Student: The target is UDP-3-O-[3-hydroxymyristoyl] glucosamine N-acyltransferase from Microbacterium: MGKNYVDIENERGETLRYRKHSNGRGLIAHGAKVHASAMIEAGAYIEPGAHVGAGARIGHGVWVEHDATIGPDVLIAPHAHIASQAAIGAGAKIGVRTYIGERAQVAIGSLIGDDETIQDGEHVATDRRGLRLAA

The starting minibinder is: MKKKKKIKKVEKKEKRMKKRLKFFKRTIKHHENAGSDDPDSKKYIKEAFLNFLDSAKKFIKAVKKLK

Backbone model:
Amino acid sequence: MGKNYVDIENERGETLRYRKHSNGRGLIAHGAKVHASAMIEAGAYIEPGAHVGAGARIGHGVWVEHDATIGPDVLIAPHAHIASQAAIGAGAKIGVRTYIGERAQVAIGSLIGDDETIQDGEHVATDRRGLRLAA
Amino acid sequence: MKKKKKIKKVEKKEKRMKKRLKFFKRTIKHHENAGSDDPDSKKYIKEAFLNFLDSAKKFIKAVKKLK
Repeated sequence: MGKNYVDIENERGETLRYRKHSNGRGLIAHGAKVHASAMIEAGAYIEPGAHVGAGARIGHGVWVEHDATIGPDVLIAPHAHIASQAAIGAGAKIGVRTYIGERAQVAIGSLIGDDETIQDGEHVATDRRGLRLAA
Repeated sequence: MKKKKKIKKVEKKEKRMKKRLKFFKRTIKHHENAGSDDPDSKKYIKEAFLNFLDSAKKFIKAVKKLK
């Protein structure tokens, strides 16, 4: 029987403690707040200060960097990266391998496709067709 | 200007590639620190490396279009 946590050294030499989330077994850093109903797949990392709302689904290989906010019922497809302090509005869907830049804001219900790069600080909204709307 | 847009595209691809490299390094540390307690950590290294390579290929393509 293994431990219920994993210690991982970060790039600054600090050791961060992660626990395996009960719904999906993804890694949740100490200091992150993840609702029990959220699904965090194995291979995903939720960093300190990040918040993941009820019903969100975080795909494998996803990296949610420190202090990012993931709203309720958000779907993040595999291998996407949500950079530090980004905010993802409730119900948004983020495609595979998509990068959401630092401090970027994705409006409620937005559909962001695969392999997209949302720049740091960008405010993005899309309609139900995934077309970008004026900010 | 066309050149200005191509440069921005190169910068976007470079940033993506650097983030992929950073994540790859995180998976290496995960495996080094906790591989015996998390047997899938080696798989995460392989996946992260392949994603990094893909991002590097896209960066290279963008650089080649600058001419």

All structures and binding outcomes here are computed predictions, not measurements. What does R16V+K58Y do to the binder?

Tutor: It is predicted to bind worse. On helix 1, V16 still touches the target's Y99 but loses the hydrogen bond to its H81. On helix 2, Y58 rests against target R97 but gives up the salt bridge to D115. The binder also shifts, so the cause is hard to place.

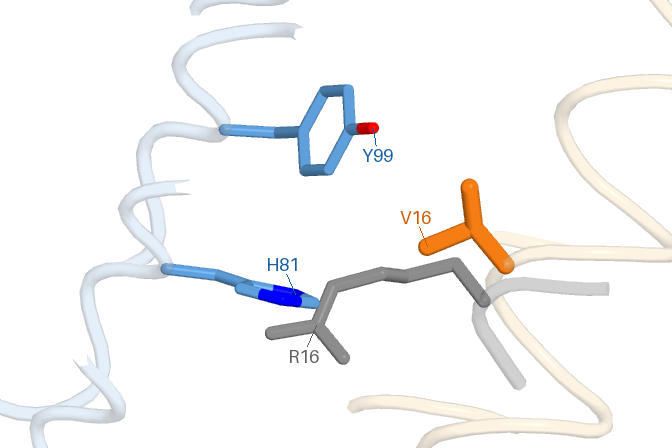
R16V near target H81 and Y99, with the old binder overlaid on the new pose, the old side chain gray, the new orange and target residues blue. Only one of the repeated predictions is pictured each time, with dashes for its possible hydrogen bonds; only those that persist from model to model count as bonds in the text.

Student: What about K22V+F23R, on helix 1?

Tutor: This too is predicted to bind worse than the start. V22 loses a salt bridge to target E11. F23 lies against the target's Y45, G61 and W63; arginine gains a backbone hydrogen bond to G43 but leaves G61. A charge may suit that aromatic patch poorly.

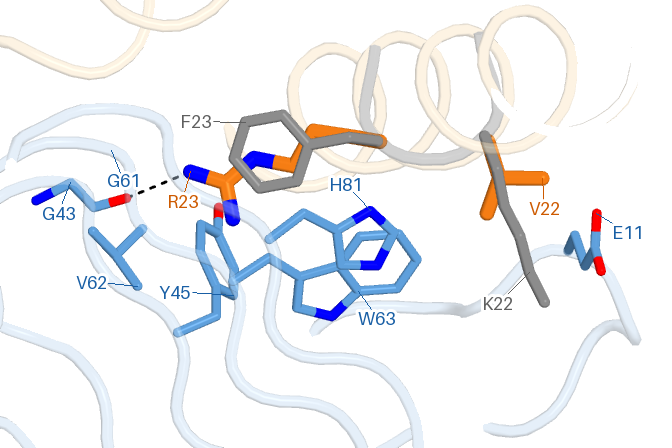
K22V+F23R among target E11, G43, Y45, G61 and W63.

Student: And R16N+F23M?

Tutor: Predicted binding is far worse. The short N16 holds neither H81 nor Y99 on the target, and M23 meets the target's W63 and H81 but leaves Y45 and G61. Binder K19 also loses its salt bridges to target E65 and E102. Either replacement could be responsible.

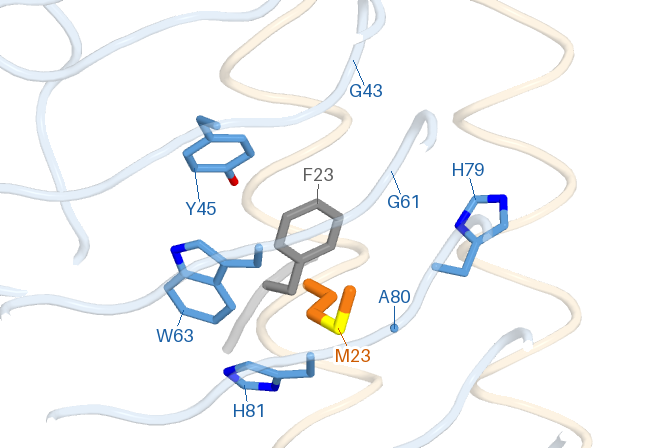
F23M beside target Y45, G61, W63 and H81.

Student: How does T27V+N51Q fare?

Tutor: It is predicted to bind about as well as the start. Valine, shaped like threonine, keeps helix 1 against target Y45. On helix 2, Q51 trades a hydrogen bond to target H79 for contact with H79 and R97, apparently an even exchange.

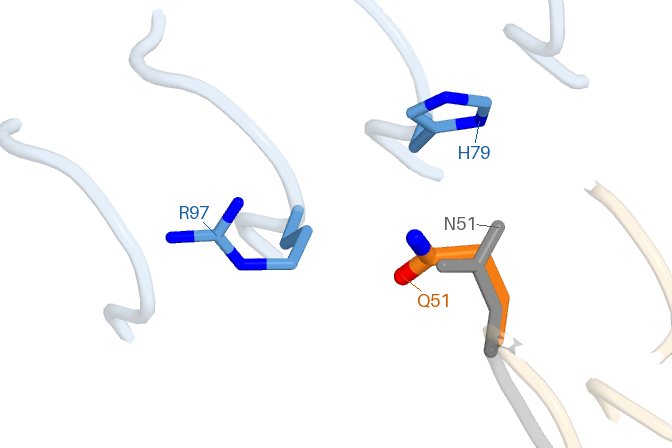
N51Q with target H79 and R97.

Student: What happens with F23M+K58W?

Tutor: The pair is predicted to bind far worse. M23 keeps the target's Y45 and W63 but loses G61, and a flexible chain probably fills this site less well than a flat ring. W58 forfeits the salt bridge to target D115 and finds no lasting partner.

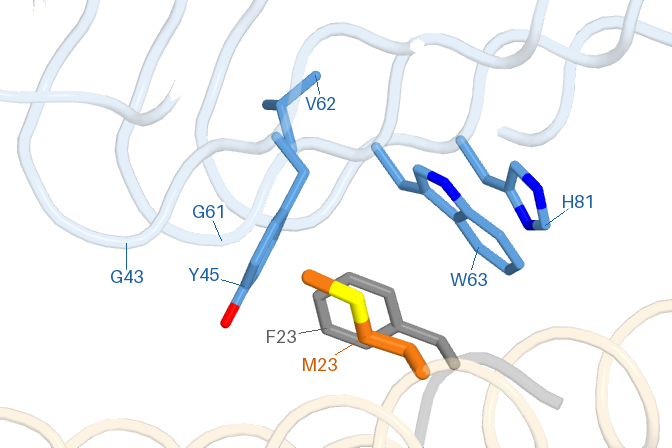
F23M among target Y45, G61 and W63.

Student: And D40E+Y44F, on helix 2?

Tutor: This is predicted to bind better, and becomes the best design so far. D40 has no stable partner, whereas the longer glutamate forms a salt bridge with target R25. F44 lacks the hydroxyl that bonds to the backbone of target G43, but now nestles against A42 and H60 as well as G43. Either change could supply the gain.

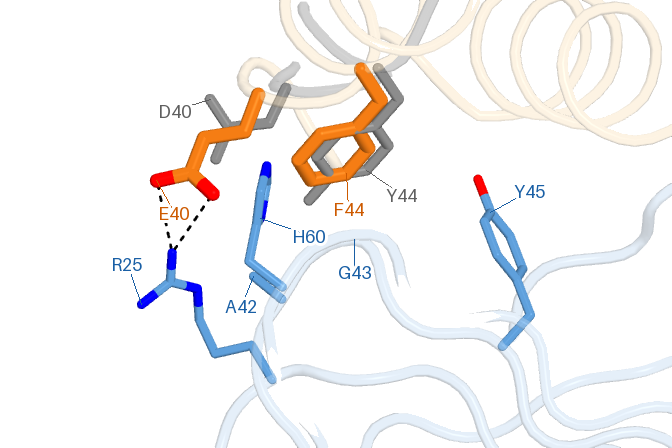
D40E+Y44F with target R25, A42, G43 and H60.

Student: Building on that, what does R20E+K22R do?

Tutor: It is predicted to bind worse. R20, on helix 1, donates a hydrogen bond to the backbone of target H79, while glutamate only grazes H81. R22 adds salt bridges to the target's E11 and E65, so the loss at position 20 seems the likelier cause.

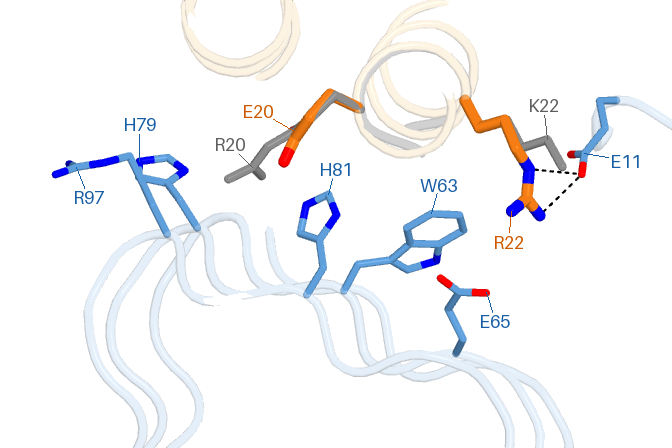
R20E+K22R near target E11, E65, H79 and H81.

Student: What about D38F+E47S?

Tutor: Predicted binding gets worse. In the binder's loop, F38 exchanges a salt bridge with target K20 for contact with the target's Y5, V6, K20 and L27. On helix 2, the small S47 loses the hydrogen bond to target H60, and binder F44 leaves that histidine too. The new nonpolar contact apparently fails to cover these losses.

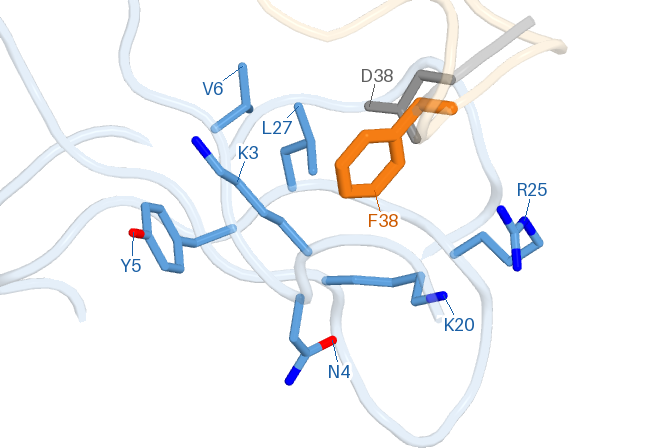
D38F beside target Y5, V6, K20 and L27.

Student: How does F23L+K58R turn out?

Tutor: It is predicted to bind far worse. Leucine keeps the target's Y45 and W63 but misses G61, and binder H30 no longer rests on Y45. Being hydrophobic may not be enough at position 23, though R58 also brings a positive charge near target R97.

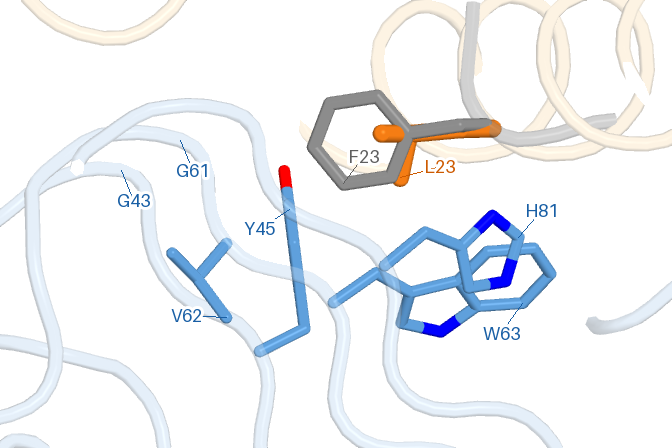
F23L among target Y45, G61 and W63.

Student: And R26K+D54R?

Tutor: This step is predicted to bind better and gives the new best design so far. On helix 1, K26 keeps the hydrogen bond to target Y18 and the salt bridge to target E47, while losing N10 and E11. On helix 2, R54 replaces an unengaged aspartate, bridging to target D115 and lying along R97 despite their like charges. That added reach plausibly helps, but neither replacement is tried alone.

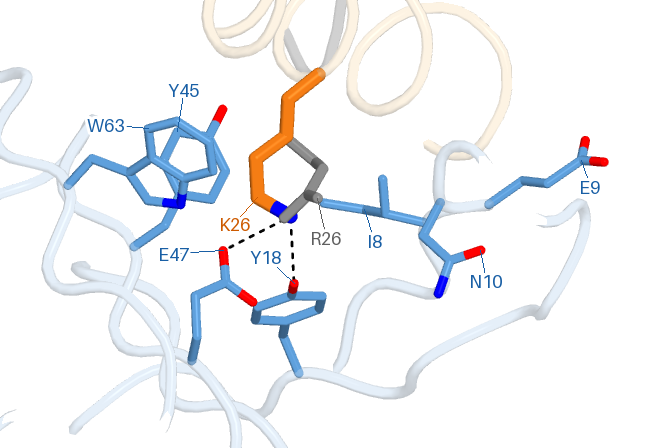
R26K with target Y18, Y45 and E47.

Student: From there, what does K29M+K43E do?

Tutor: Predicted binding hardly changes, so the pair is not kept. M29, on helix 1, loses a salt bridge to target E9, and E43, on helix 2, loses a faint contact with target H60. Neither interaction seems to contribute much.

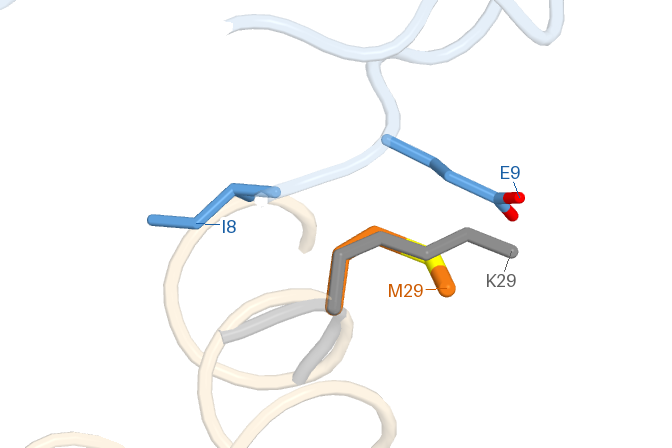
K29M near target I8 and E9.

Student: What about E40K+R54Y?

Tutor: It is predicted to bind about the same, and E40 and R54 stay. The salt bridges to target R25 and D115 both vanish, which cautions against crediting them for the earlier gains. Removing a positive charge beside target R97 may compensate, but the contacts do not settle this.

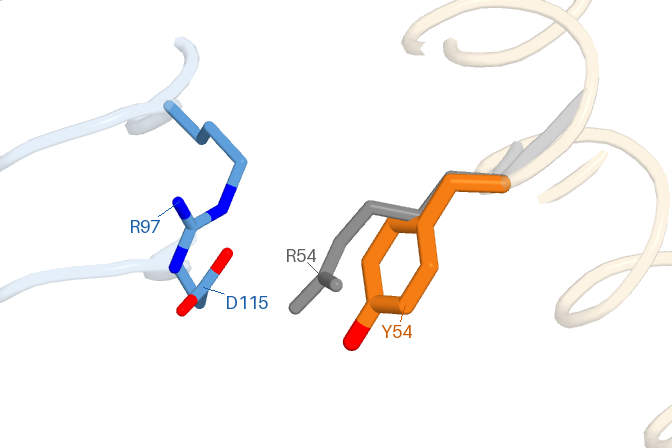
R54Y beside target R97 and D115.

Student: And R16N+D37W?

Tutor: That design is predicted to bind far worse. Here R16 hydrogen-bonds to the target's T117 and R97 backbone and leans on Y99, whereas asparagine merely brushes Y99 and T117. Binder R20 also loses target H81. At the end of helix 1, W37 makes no lasting contact where aspartate makes only faint ones, so suspicion falls mainly on N16.

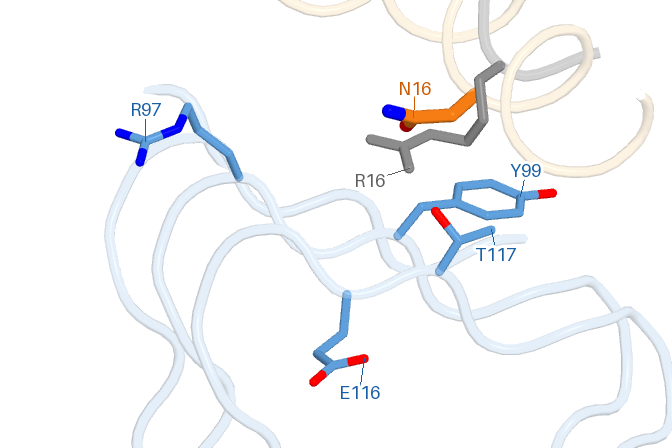
R16N with target R97, Y99 and T117.

Student: What comes of R20F+I45V?

Tutor: It is predicted to bind better, making it the best design so far. F20 gives up hydrogen bonds to the target's H79 and H81 and lays its ring against H81 and R97, whose flat side chains suit an aromatic partner. Binder R16 takes over the bond to the H79 backbone. Position 45, on helix 2, has no steady target contact before or after, so F20 is the likelier contributor.

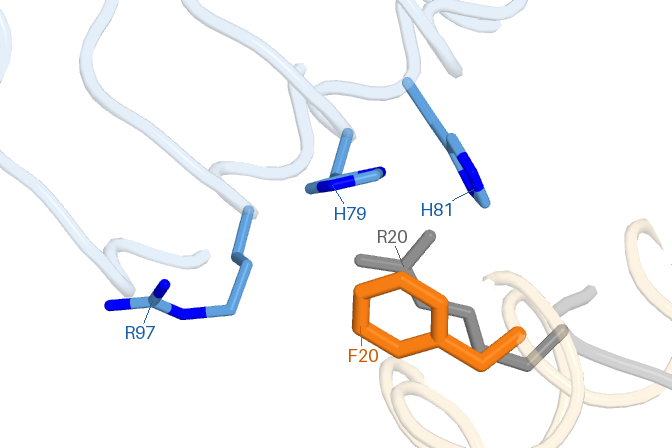
R20F beside target H79, H81 and R97.

Student: On that design, how does F23M+S55K do?

Tutor: Binding is predicted to be far worse. M23 retains the target's Y45 and W63 but loses G61 and H81. Neither serine nor lysine at 55, on helix 2, engages the target, which again points toward the missing ring.

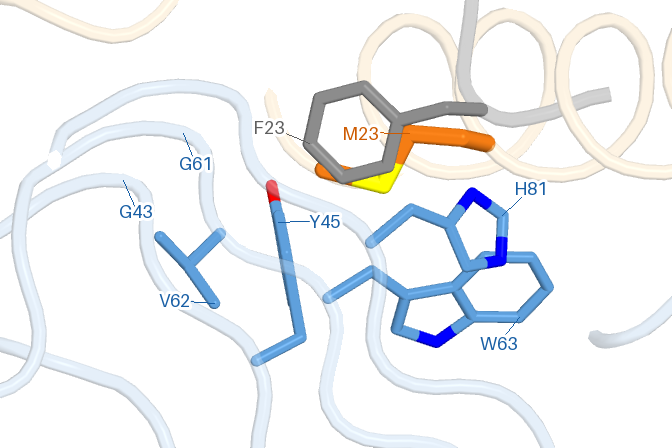
F23M among target Y45, G61, W63 and H81.

Student: And K13E+N51V?

Tutor: The prediction is essentially unchanged, and neither is kept. Position 13, on helix 1, has no steady partner either way. V51 still touches target H79 without a hydrogen bond, suggesting that contact suffices. Binder R16 meanwhile trades the target's H79 and H81 for a salt bridge with D115.

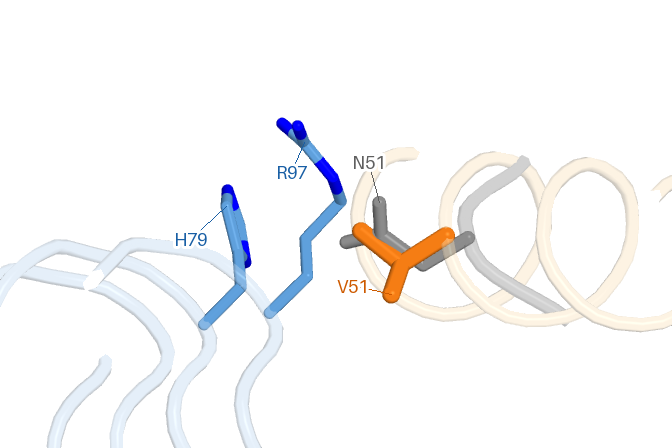
N51V near target H79 and R97.

Student: What does R16V+N33K do?

Tutor: It is predicted to bind about equally well, so the best design so far stands. V16 loses arginine's hydrogen bonds but stays against target Y99, and binder K19 regains its salt bridge to target E102. K33, on helix 1, touches target D7 as asparagine does. In this setting, those hydrogen bonds appear dispensable.

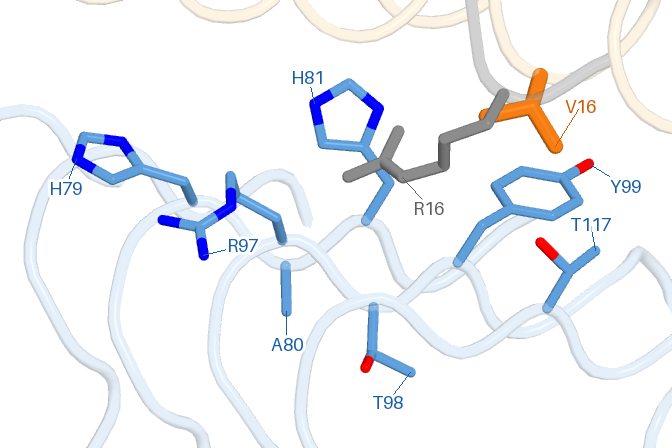
R16V with target H79, H81, R97 and Y99.

Student: Which design is best overall?

Tutor: The one carrying D40E+Y44F, R26K+D54R and R20F+I45V, which is predicted to bind far better than the start, with a confidently modelled interface: MKKKKKIKKVEKKEKRMKKFLKFFKKTIKHHENAGSDDPESKKFVKEAFLNFLRSAKKFIKAVKKLK

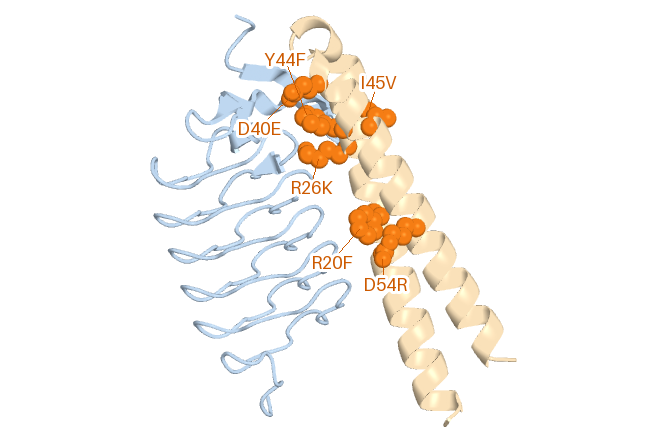
The final complex, with the target pale blue, the binder pale orange and side chains that differ from the start as orange spheres.

Student: What does this target want from a binder?

Tutor: The predictions favor a helix 1 built around F23, whose ring meets the target's Y45, G61, W63 and H81. Around it, they favor an aromatic F20 against target H81 and R97, a positive K26 paired with target E47, and a side chain at 16 that holds target Y99, as arginine or, in some settings, valine does. On helix 2, they favor a nonpolar ring at 44 over target A42 and G43. E40 and R54 accompany gains but can be replaced together, and binder positions 27, 29 and 51 tolerate the changes tried.

They disfavor methionine, leucine or arginine at 23, asparagine at 16, glutamate at 20, and removing the binder's acidic D38 and E47 together. Every replacement of K58, which pairs with target D115, also comes with worse predicted binding. Because all replacements come in pairs, each single-position preference remains an inference, with the strongest support for keeping phenylalanine at 23.